# Fitting an antibody around a threonine on a Devosia protein

A threonine sat in a short loop between two strands of the target, a DUF1344 domain-containing protein from Devosia. In the starting design, an antibody Fv, both chains closed around it.

Target sequence: MLKLFGTAALATAIAMSGAIAADMTATGTIKTMDATKCTVELSDGHTYQFAPKCDFSKLKANEKVTITHTMKGTTYEASKVTAG

Starting design: VH: EVQLQESGPSLVKPSQTLSLTCSVTGDSITHPIWSWIRKFPGNKLEYMGYIHSDGSTAYHPSLKSRISITRDTSKNQYYLQLNSVTTEDTATYYCASSPAEVWGAGTTVTVSS VL: DIVLTQSPATLSVTPGDSVSLSCRASQSVEYFLHWYQQKSHESPRLLIKYTGNRVSGIPSRFSGSGSGTDFTLSINSVETEDFGMYFCQQDYSSPPTFGGGTKLEIK

Predicted structure:
């Protein structure tokens, strides 16, 4: 009988060469954000890097958000943040 | 405060396997990306590879056939294994966070017969 | 591999001078370019990440700029503690790669 599971750590192979990384999503609450550096730290413990000249004017600390991201090199590059 | 410490042999013979350990304190190796970087004589840096928070790895293509980066989350350690070393693998080996804000002190490994 | 070419190889200056160090990428790395300082017998130290984001604790005399293939590390009013090697590193695609370095030395 399958109970409520939080299967946390799946070993996901990140394709290095020649593959297009698929967009992924992360949901959590905003711990910190820095509109000058264009970073958002979520409750998952990861820092997401947005492109320069980001606009965080509609975001609040402790807000629940979903961030769309991919890996660039060793960076969690974020492209979109939405409420919820 | 995050701290990293490399440990392992300082001398390895050609054709043997180089094995190094990075011990991490002040942070969990399950969150960020953890890297191995080496510096050759002559001040050239090479990014050897990394292990991601989900346990997946990425390696420099020139090393791909002989490198392995693994981890033990219960010990908060990650490891470098480099097979079939030659004298060209003589370098100072660093473990580092990514981006590399925090570096270990480095350990010099000489490959010599 | 993305090749990073740093110039000049050596830059001789007097403390108080302002300098610029160049890093050119063989293909676009967008903004995924980092700068490191390494002094003799020390581990490298991250100065600037993502082109222009100065790391906490790094003096404001260090700044980074550029995009795509052309990047610059600027040091306004060099201090005696700034002499050493400077490396750029791309983090756009795997494998990450380093430039060959610029040596900043006292004139």
């Amino acid at each position: 009988m399958l109970k409520l599971f939080g299967t946390a750590a799946l070993a996901t192979a990140i394709a290095m060469s020649g593959a297009i990384a698929a967009d992924m999503t992360a949901t959590g609450t905003i711990k910190t954000m820095d509109a000058t550096k264009c970073t958002v730290e979520l409750s998952d413990g990861h820092t997401y890097q947005f492109a320069p000249k980001c606009d965080f004017s509609k975001l609040k600390a402790n807000e629940k958000v979903t961030i769309t991201h991919t890996m660039k090199g060793t960076t969690y590059e974020a492209s979109k943040v939405t409420a919820g | 405060e995050v701290q990293l410490q490399e440990s392992g042999p300082s001398l390895v013979k050609p054709s043997q396997t180089l094995s190094l350990t990075c011990s991490v304190t002040g942070d969990s190796i399950t969150h960020p990306i953890w890297s191995w970087i080496r510096k050759f004589p002559g001040n050239k840096l090479e990014y050897m590879g990394y292990i991601h928070s989900d346990g997946s790895t990425a390696y420099h293509p020139s090393l791909k056939s002989r490198i392995s980066i693994t981890r033990d989350t219960s010990k908060n350690q990650y490891y470098l294994q480099l097979n079939s070393v030659t004298t060209e693998d003589t370098a100072t080996y660093y473990c580092a966070s990514s981006p590399a804000e925090v570096w270990g002190a480095g350990t010099t490994v000489t490959v010599s017969s | 591999d993305i090749v990073l070419t740093q110039s000049p190889a050596t830059l001789s200056v007097t403390p108080g001078d302002s300098v610029s160090l160049s890093c050119r990428a063989s293909q676009s790395v967008e903004y995924f370019l980092h700068w490191y300082q390494q002094k003799s017998h020390e581990s490298p130290r991250l100065l600037i990440k993502y082109t222009g984001n100065r790391v906490s604790g790094i003096p404001s005399r260090f700044s980074g700029s550029g995009s795509g293939t052309d990047f610059t590390l600027s040091i306004n009013s060099v201090e005696t503690e700034d002499f050493g090697m400077y490396f750029c590193q791309q983090d756009y695609s795997s494998p990450p790669t380093f430039g060959g370095g610029t040596k900043l030395e006292i004139k």

That threonine was Thr74, preceded by Gly73 and flanked by strands carrying Lys72, Thr75, Tyr76 and Glu77. The site also took in Lys37 and the stretch from Gln49 to Pro52. Target residues appear without a prefix, while H: and L: mark the antibody's heavy and light chains, each numbered sequentially.

Every structure and outcome here was computed, and none was measured. At each step a script made one or more swaps in the template, meaning the best design so far.

## Step 1: L:P96L

L:Pro96, in CDR-L3, only grazed Thr74. Binding with L:P96L was predicted to improve, and the variant became the template.

The leucine brushed both Gly73 and Thr74, while L:Tyr31 lost a hydrogen bond to Glu77. A longer nonpolar side chain may have fitted the loop better, but such light contacts hardly explain the gain.

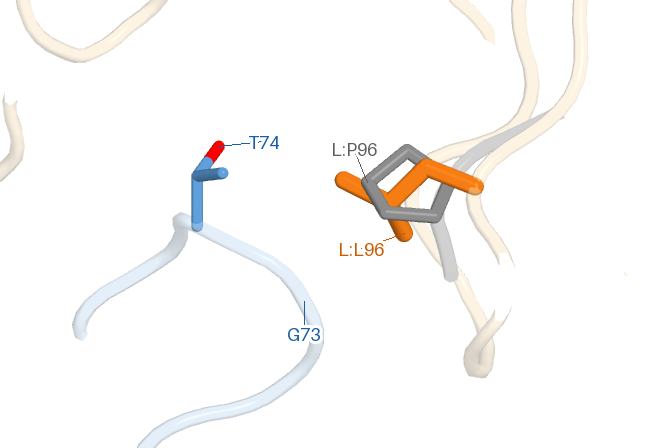
L:P96L beside Gly73 and Thr74, with the old side chain in gray, the new one in orange and target residues in blue. Dashes in these pictures mark polar contacts in a single prediction; only those that persist from model to model count as bonds in the text.

## Step 2: L:Y50G

L:Tyr50, in CDR-L2, lay against Gln49 and Thr75 and hydrogen-bonded to the latter. The modelled interface with L:Y50G was far worse than the template's.

No reliable pose emerged. Glycine removed both the ring and the hydroxyl, so the tyrosine was probably an anchor bridging two target strands.

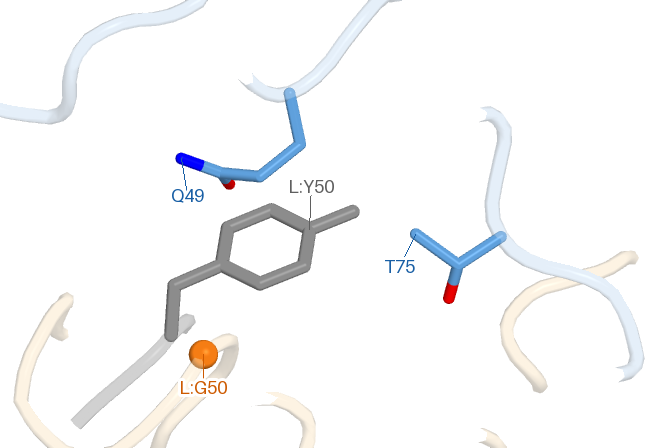
L:Y50G with Gln49 and Thr75.

## Step 3: H:T30M, H:S98R and L:N53T

H:Thr30 skimmed Gly45, and H:Ser98 skimmed Thr74. L:Asn53 rested on Lys37 and hydrogen-bonded to its backbone. Relative to the template, these swaps sharply reduced predicted binding.

The complex could not be placed with confidence. Arginine may have crowded Thr74, or threonine may have fallen short of the Lys37 backbone, but the effects could not be separated.

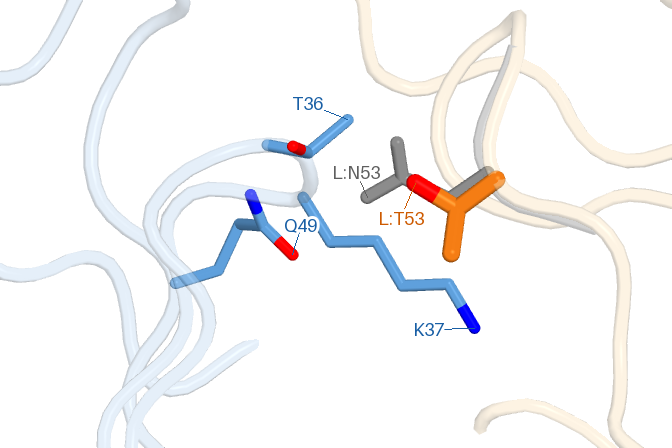
L:N53T, overlaid on the template's pose, near Thr36, Lys37 and Gln49.

## Step 4: H:H52F, L:Y31V and L:F32Y

H:His52 hydrogen-bonded to Tyr76. In CDR-L1, L:Tyr31 covered Ala51 and Pro52, and L:Phe32 met Lys72, Thr75 and Glu77. For this variant, the interface was expected to bind far worse.

Its pose was uncertain. The swaps removed a hydrogen-bonding group, shrank one ring to a short branch and added a hydroxyl to another, and any of these could have mattered.

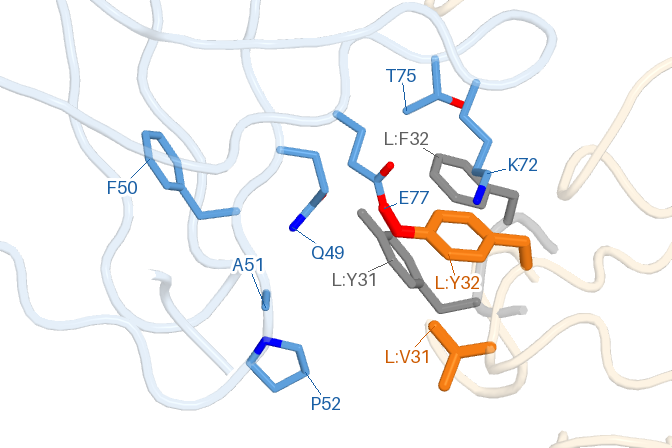
L:F32Y and L:Y31V among Gln49 to Pro52, Lys72, Thr75 and Glu77.

## Step 5: H:P32L, L:Y31F and L:D91G

H:Pro32 leaned on His46 and Tyr76, and L:Tyr31 on Ala51 and Pro52. L:Asp91 pressed against Gly73 and Thr74, hydrogen-bonding to Thr75 and to Thr74, backbone included. With these three swaps, computed affinity fell steeply.

No dependable structure resulted. Losing the aspartate was the likeliest cause, since a carboxylate suits threonine hydroxyls and backbone amides, though that swap was not tested alone.

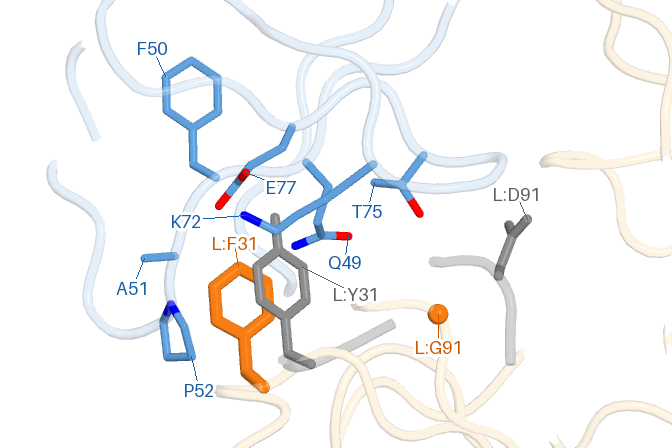
L:Y31F and L:D91G with Gln49 to Pro52, Lys72, Thr75 and Glu77.

## Step 6: H:Y50G, L:Y31L and L:F32Y

H:Tyr50 sat against Thr74 and hydrogen-bonded to the Gly73 backbone. L:Tyr31 still covered Ala51 and Pro52, beside L:Phe32 on Lys72, Thr75 and Glu77. Predicted binding with this trio worsened greatly.

The pose was unresolved. Removing two tyrosines plausibly stripped away too much surface, although L:F32Y, shared with step 4, was also a suspect.

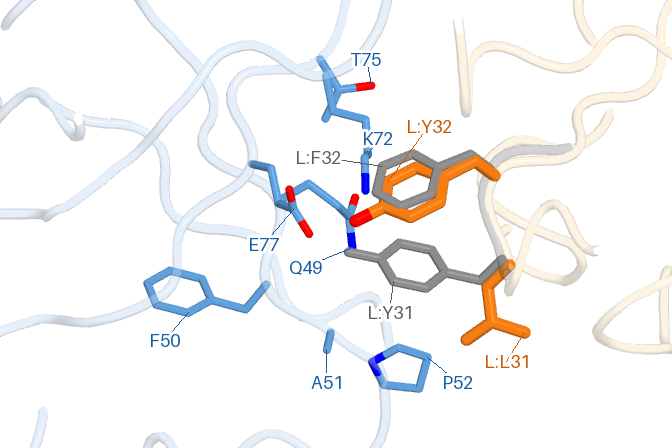
L:F32Y and L:Y31L, overlaid on the template's pose, near Gln49 to Pro52, Lys72, Thr75 and Glu77.

## Step 7: H:S98K

H:Ser98, in CDR-H3, made only glancing contact with Thr74. The computed interface with H:S98K was much poorer than the template's.

The lysine packed against Thr74 and hydrogen-bonded to its backbone, but the pose moved and H:His52 lost its bond to Tyr76. Like the arginine in step 3, it may have been too long for this spot. A new local contact can come at the expense of the overall fit.

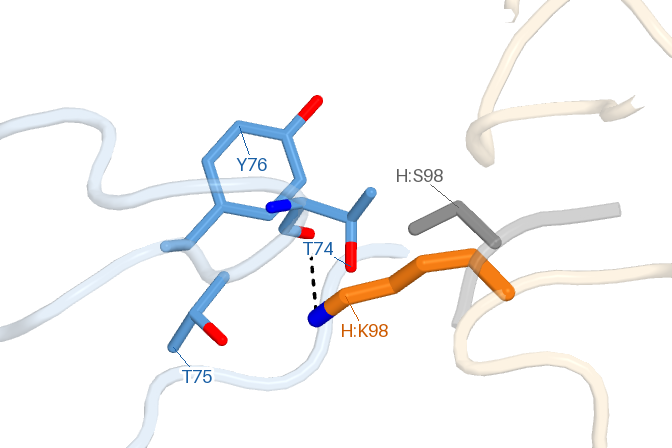
H:S98K beside Thr74, Thr75 and Tyr76.

## Step 8: H:T30I, L:Y50R and L:D91V

H:Thr30 lay lightly on Gly45. L:Tyr50 held Gln49 and Thr75, and L:Asp91 bonded to Thr74 and Thr75. The predicted effect of these swaps was a large loss of binding.

No trustworthy pose appeared. Valine cannot reproduce a carboxylate's hydrogen bonds, and flexible arginine is a poor copy of a rigid ring, so both partners of Thr75 may have been compromised.

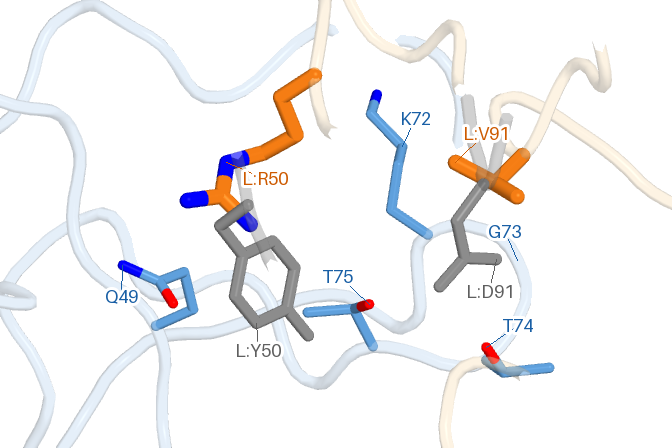
L:D91V and L:Y50R with Gln49 and Lys72 to Thr75.

## Step 9: H:I29K, L:Y50N and L:N53Q

H:Ile29 had no consistent target contact, while L:Tyr50 engaged Gln49 and Thr75 and L:Asn53 engaged Lys37. For this variant, modelled binding was far weaker.

The docking was unclear. Asparagine lacked the tyrosine's reach, glutamine may have overshot Lys37, and lysine could have disturbed the packing of CDR-H1. None could be singled out.

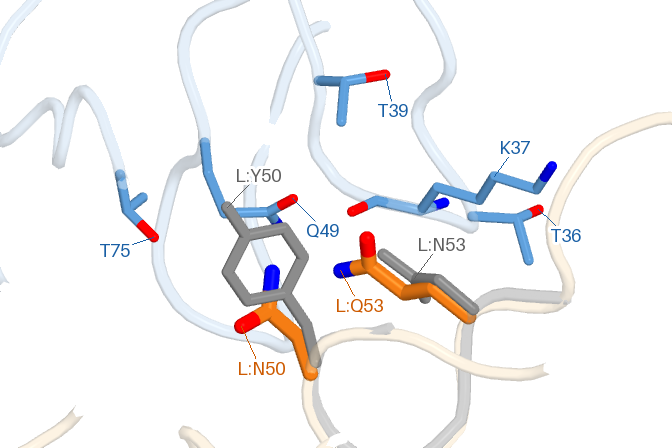
L:N53Q and L:Y50N, overlaid on the template's pose, near Thr36, Lys37, Thr39, Gln49 and Thr75.

## Step 10: H:T30G, L:R54K and L:L96Y

H:Thr30 grazed Gly45, L:Arg54 hydrogen-bonded to Lys37 through its own backbone, and L:Leu96 brushed Gly73 and Thr74. With these swaps in place, expected affinity dropped a long way.

Again there was no credible pose. Lysine could in principle have kept a backbone bond, which left crowding by the tyrosine or loosening of CDR-H1 by the glycine as possible explanations.

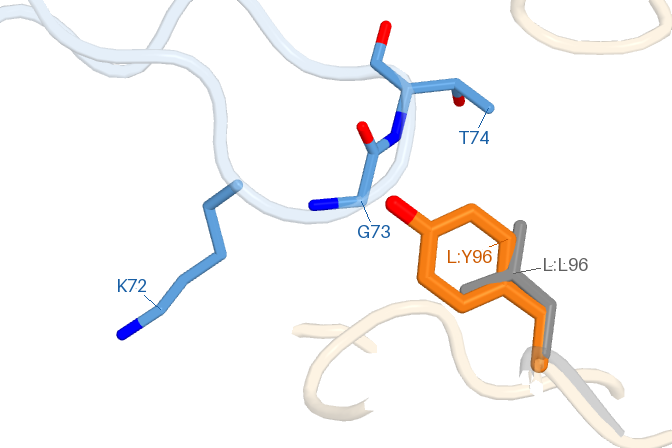
L:L96Y, overlaid on the template's pose, beside Lys72, Gly73 and Thr74.

## Step 11: H:I33P, L:E30D and L:F32L

H:Ile33 contacted Met71 and Thr74. L:Glu30 sat near the likewise negative Glu77, and L:Phe32 met Lys72, Thr75 and Glu77. Binding with these swaps was predicted to improve, giving a new template.

The pose shifted. H:Pro33 rested on Thr74 and Tyr76, L:Leu32 kept Lys72 and Thr75, and L:Asp30 remained near Glu77. H:Tyr50 gained packing on Gly73, L:Tyr31 regained its bond to Glu77, and H:Ser53 took over the Tyr76 hydrogen bond from H:His52. Three smaller side chains may have let the antibody settle more snugly, with the credit belonging to the group.

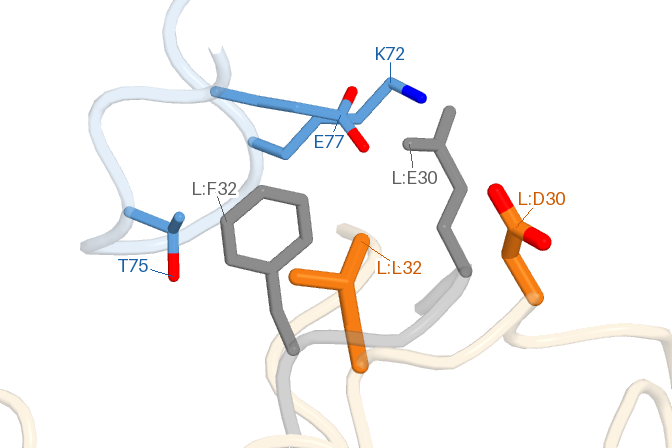
L:F32L and L:E30D with Lys72, Thr75 and Glu77.

## Step 12: H:S56F, L:Y31N and L:L32N

H:Ser56 made no regular contact. L:Tyr31 now spanned Gln49, Ala51, Pro52 and Glu77, and L:Leu32 lay on Lys72 and Thr75. The variant's predicted interface was far inferior to the template's.

No pose could be trusted. Two small amides were probably poor replacements for side chains covering so much nonpolar surface, though the added phenylalanine could also have interfered.

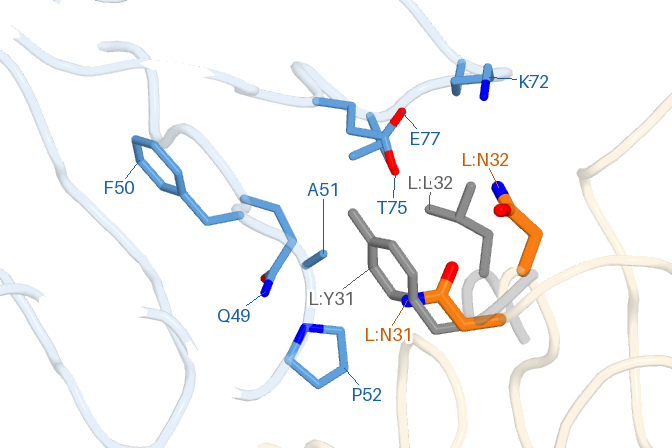
L:Y31N and L:L32N, overlaid on the template's pose, near Gln49 to Pro52, Lys72, Thr75 and Glu77.

## Step 13: H:P99T, L:Y50W and L:S56H

H:Pro99 just reached Thr74, L:Ser56 just reached Lys37, and L:Tyr50 held Gln49 and Thr75. Together, the swaps greatly reduced computed binding.

Tryptophan kept the tyrosine's contacts, hydrogen bond included, and added Thr39, while the other two new residues lost touch with the target. The pose moved, bringing H:His52 onto Met71 and L:Leu96 onto Gly73 but breaking the bond from H:Ser53 to Tyr76. Either the larger ring or the loss of proline's rigidity could have displaced the antibody.

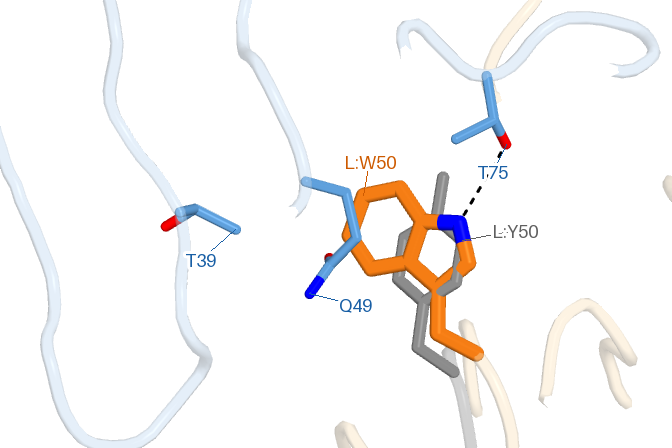
L:Y50W with Thr39, Gln49 and Thr75.

## Step 14: H:T30H, L:Y50Q and L:R54Q

H:Thr30 skimmed His46, L:Tyr50 bridged Gln49 and Thr75, and the L:Arg54 backbone bonded to Lys37. For this variant, the interface was predicted to bind much worse.

L:Gln50 kept Gln49 but lost Thr75, L:Gln54 only grazed Lys37, and H:His30 grazed Gly45. In the shifted pose, L:Tyr31 left Ala51 and Pro52, and H:Ser53 lost its bond to Tyr76. Weaker anchoring by CDR-L2 may have let the wider interface slip.

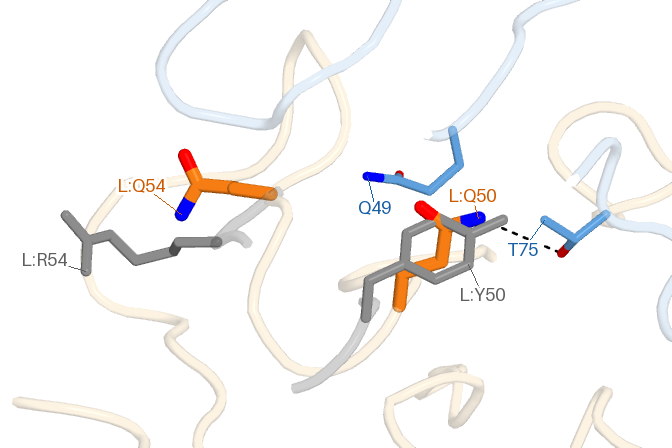
L:Y50Q and L:R54Q, shown with Gln49 and Thr75.

## Step 15: H:H31R, H:H52N and L:G52V

H:His31 brushed Asp44, Gly45, His46 and Tyr76, and H:His52 brushed Met71 and Gly73. L:Gly52 had no lasting contact. With these swaps, predicted affinity rose, and all three entered the template.

H:Arg31 lightly touched Gly45 and His46, H:Asn52 touched Met71, and L:Val52 just reached Pro52. H:Pro33 stopped packing on Tyr76. Valine offered a nonpolar partner for the proline ring, but these faint contacts left the cause open.

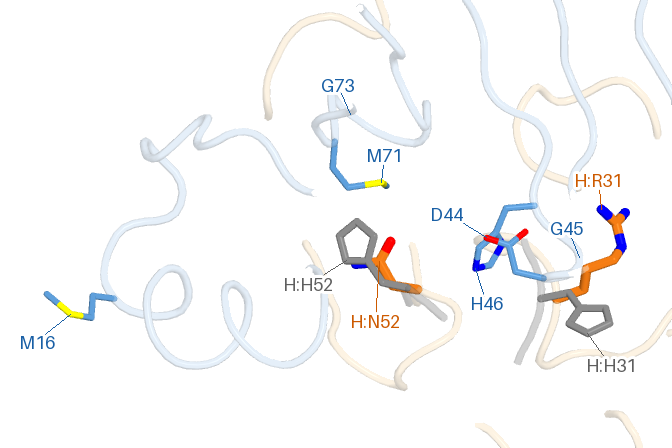
H:H31R and H:H52N near Met16, Asp44 to His46, Met71 and Gly73.

## Step 16: H:I29L, H:P32Q and H:A58T

None of H:Ile29, H:Pro32 and H:Ala58 touched the target consistently in this template. Modelled binding with the three swaps improved, and they were carried forward.

Only H:Gln32 reached the target, grazing Tyr76. The contacts did not account for the gain, which may have come from the shape of the heavy-chain loops.

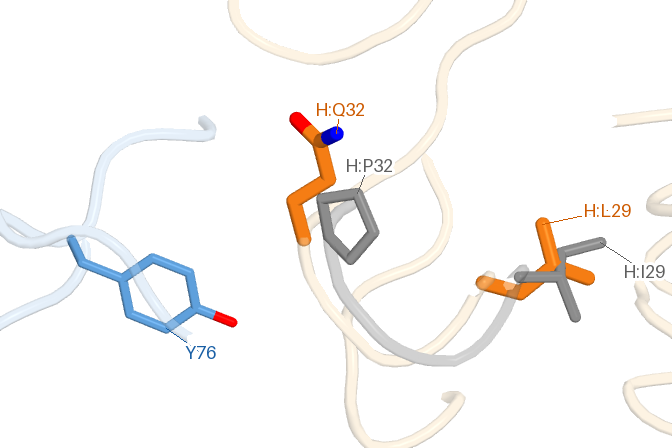
H:P32Q and H:I29L, shown with Tyr76.

## Step 17: H:N52H, H:S53A and H:E101K

H:Asn52 skimmed Met71, H:Ser53 hydrogen-bonded to Tyr76, and H:Glu101 made no steady contact. The predicted interface was about equal to the template's, so the swaps were not kept.

H:His52 brushed Met71 and Gly73, H:Ala53 brushed His46 and Tyr76, and H:Lys101 stayed clear. The serine's hydrogen bond therefore looked dispensable, unless the other swaps compensated for it.

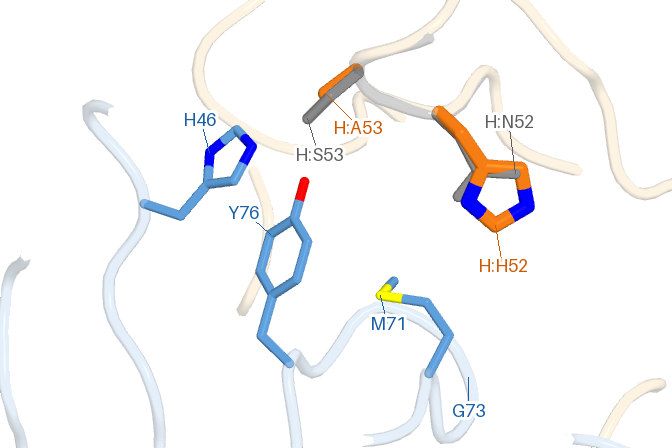
H:S53A and H:N52H near His46, Met71, Gly73 and Tyr76.

## The final design

The best design came from step 16 and combined the swaps of steps 1, 11, 15 and 16. It was predicted to bind far better than the starting design, with a confidently modelled interface.

Final design: VH: EVQLQESGPSLVKPSQTLSLTCSVTGDSLTRQPWSWIRKFPGNKLEYMGYINSDGSTTYHPSLKSRISITRDTSKNQYYLQLNSVTTEDTATYYCASSPAEVWGAGTTVTVSS VL: DIVLTQSPATLSVTPGDSVSLSCRASQSVDYLLHWYQQKSHESPRLLIKYTVNRVSGIPSRFSGSGSGTDFTLSINSVETEDFGMYFCQQDYSSPLTFGGGTKLEIK

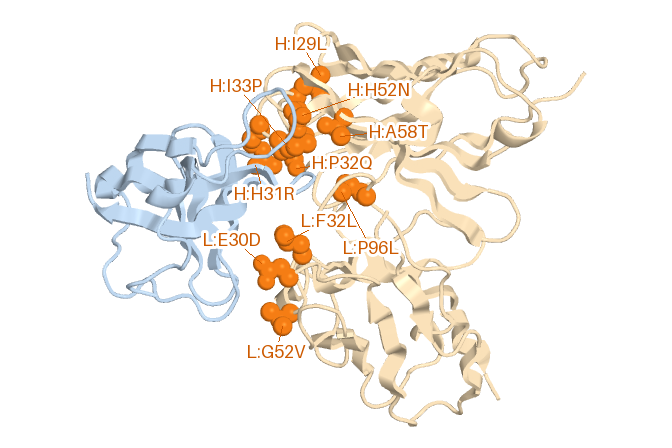
The final complex, with the target in pale blue, the binder in pale orange and side chains that differ from the start as orange spheres.

## What this target wants

The predictions favored a close fit around Gly73, Thr74 and Thr75. L:Asp91 supplied a carboxylate for the threonines, H:Tyr50 added a ring and a bond to the Gly73 backbone, and compact H:Pro33 and H:Ser98 lined the loop. Leucine at L:96 was the only swap shown to help on its own.

Along the strands, they favored tyrosine at L:50 for Gln49 and Thr75, and at L:31 for Ala51, Pro52 and Glu77. Modest nonpolar side chains suited the neighboring spots, with L:Leu32 on Lys72 and Thr75 and L:Val52 on Pro52. L:Tyr92 also covered Lys72, while L:Asn53 and the L:Arg54 backbone held Lys37.

The clearest things to avoid were stripping the L:Tyr50 side chain and putting a long, basic residue at H:98, each predicted to be very costly as a single swap. Every variant that replaced L:Tyr31, L:Tyr50, L:Asn53, L:Arg54 or L:Asp91 also fared far worse, though nearly all carried other swaps. The predictions favored preserving that core and making gentler adjustments around it.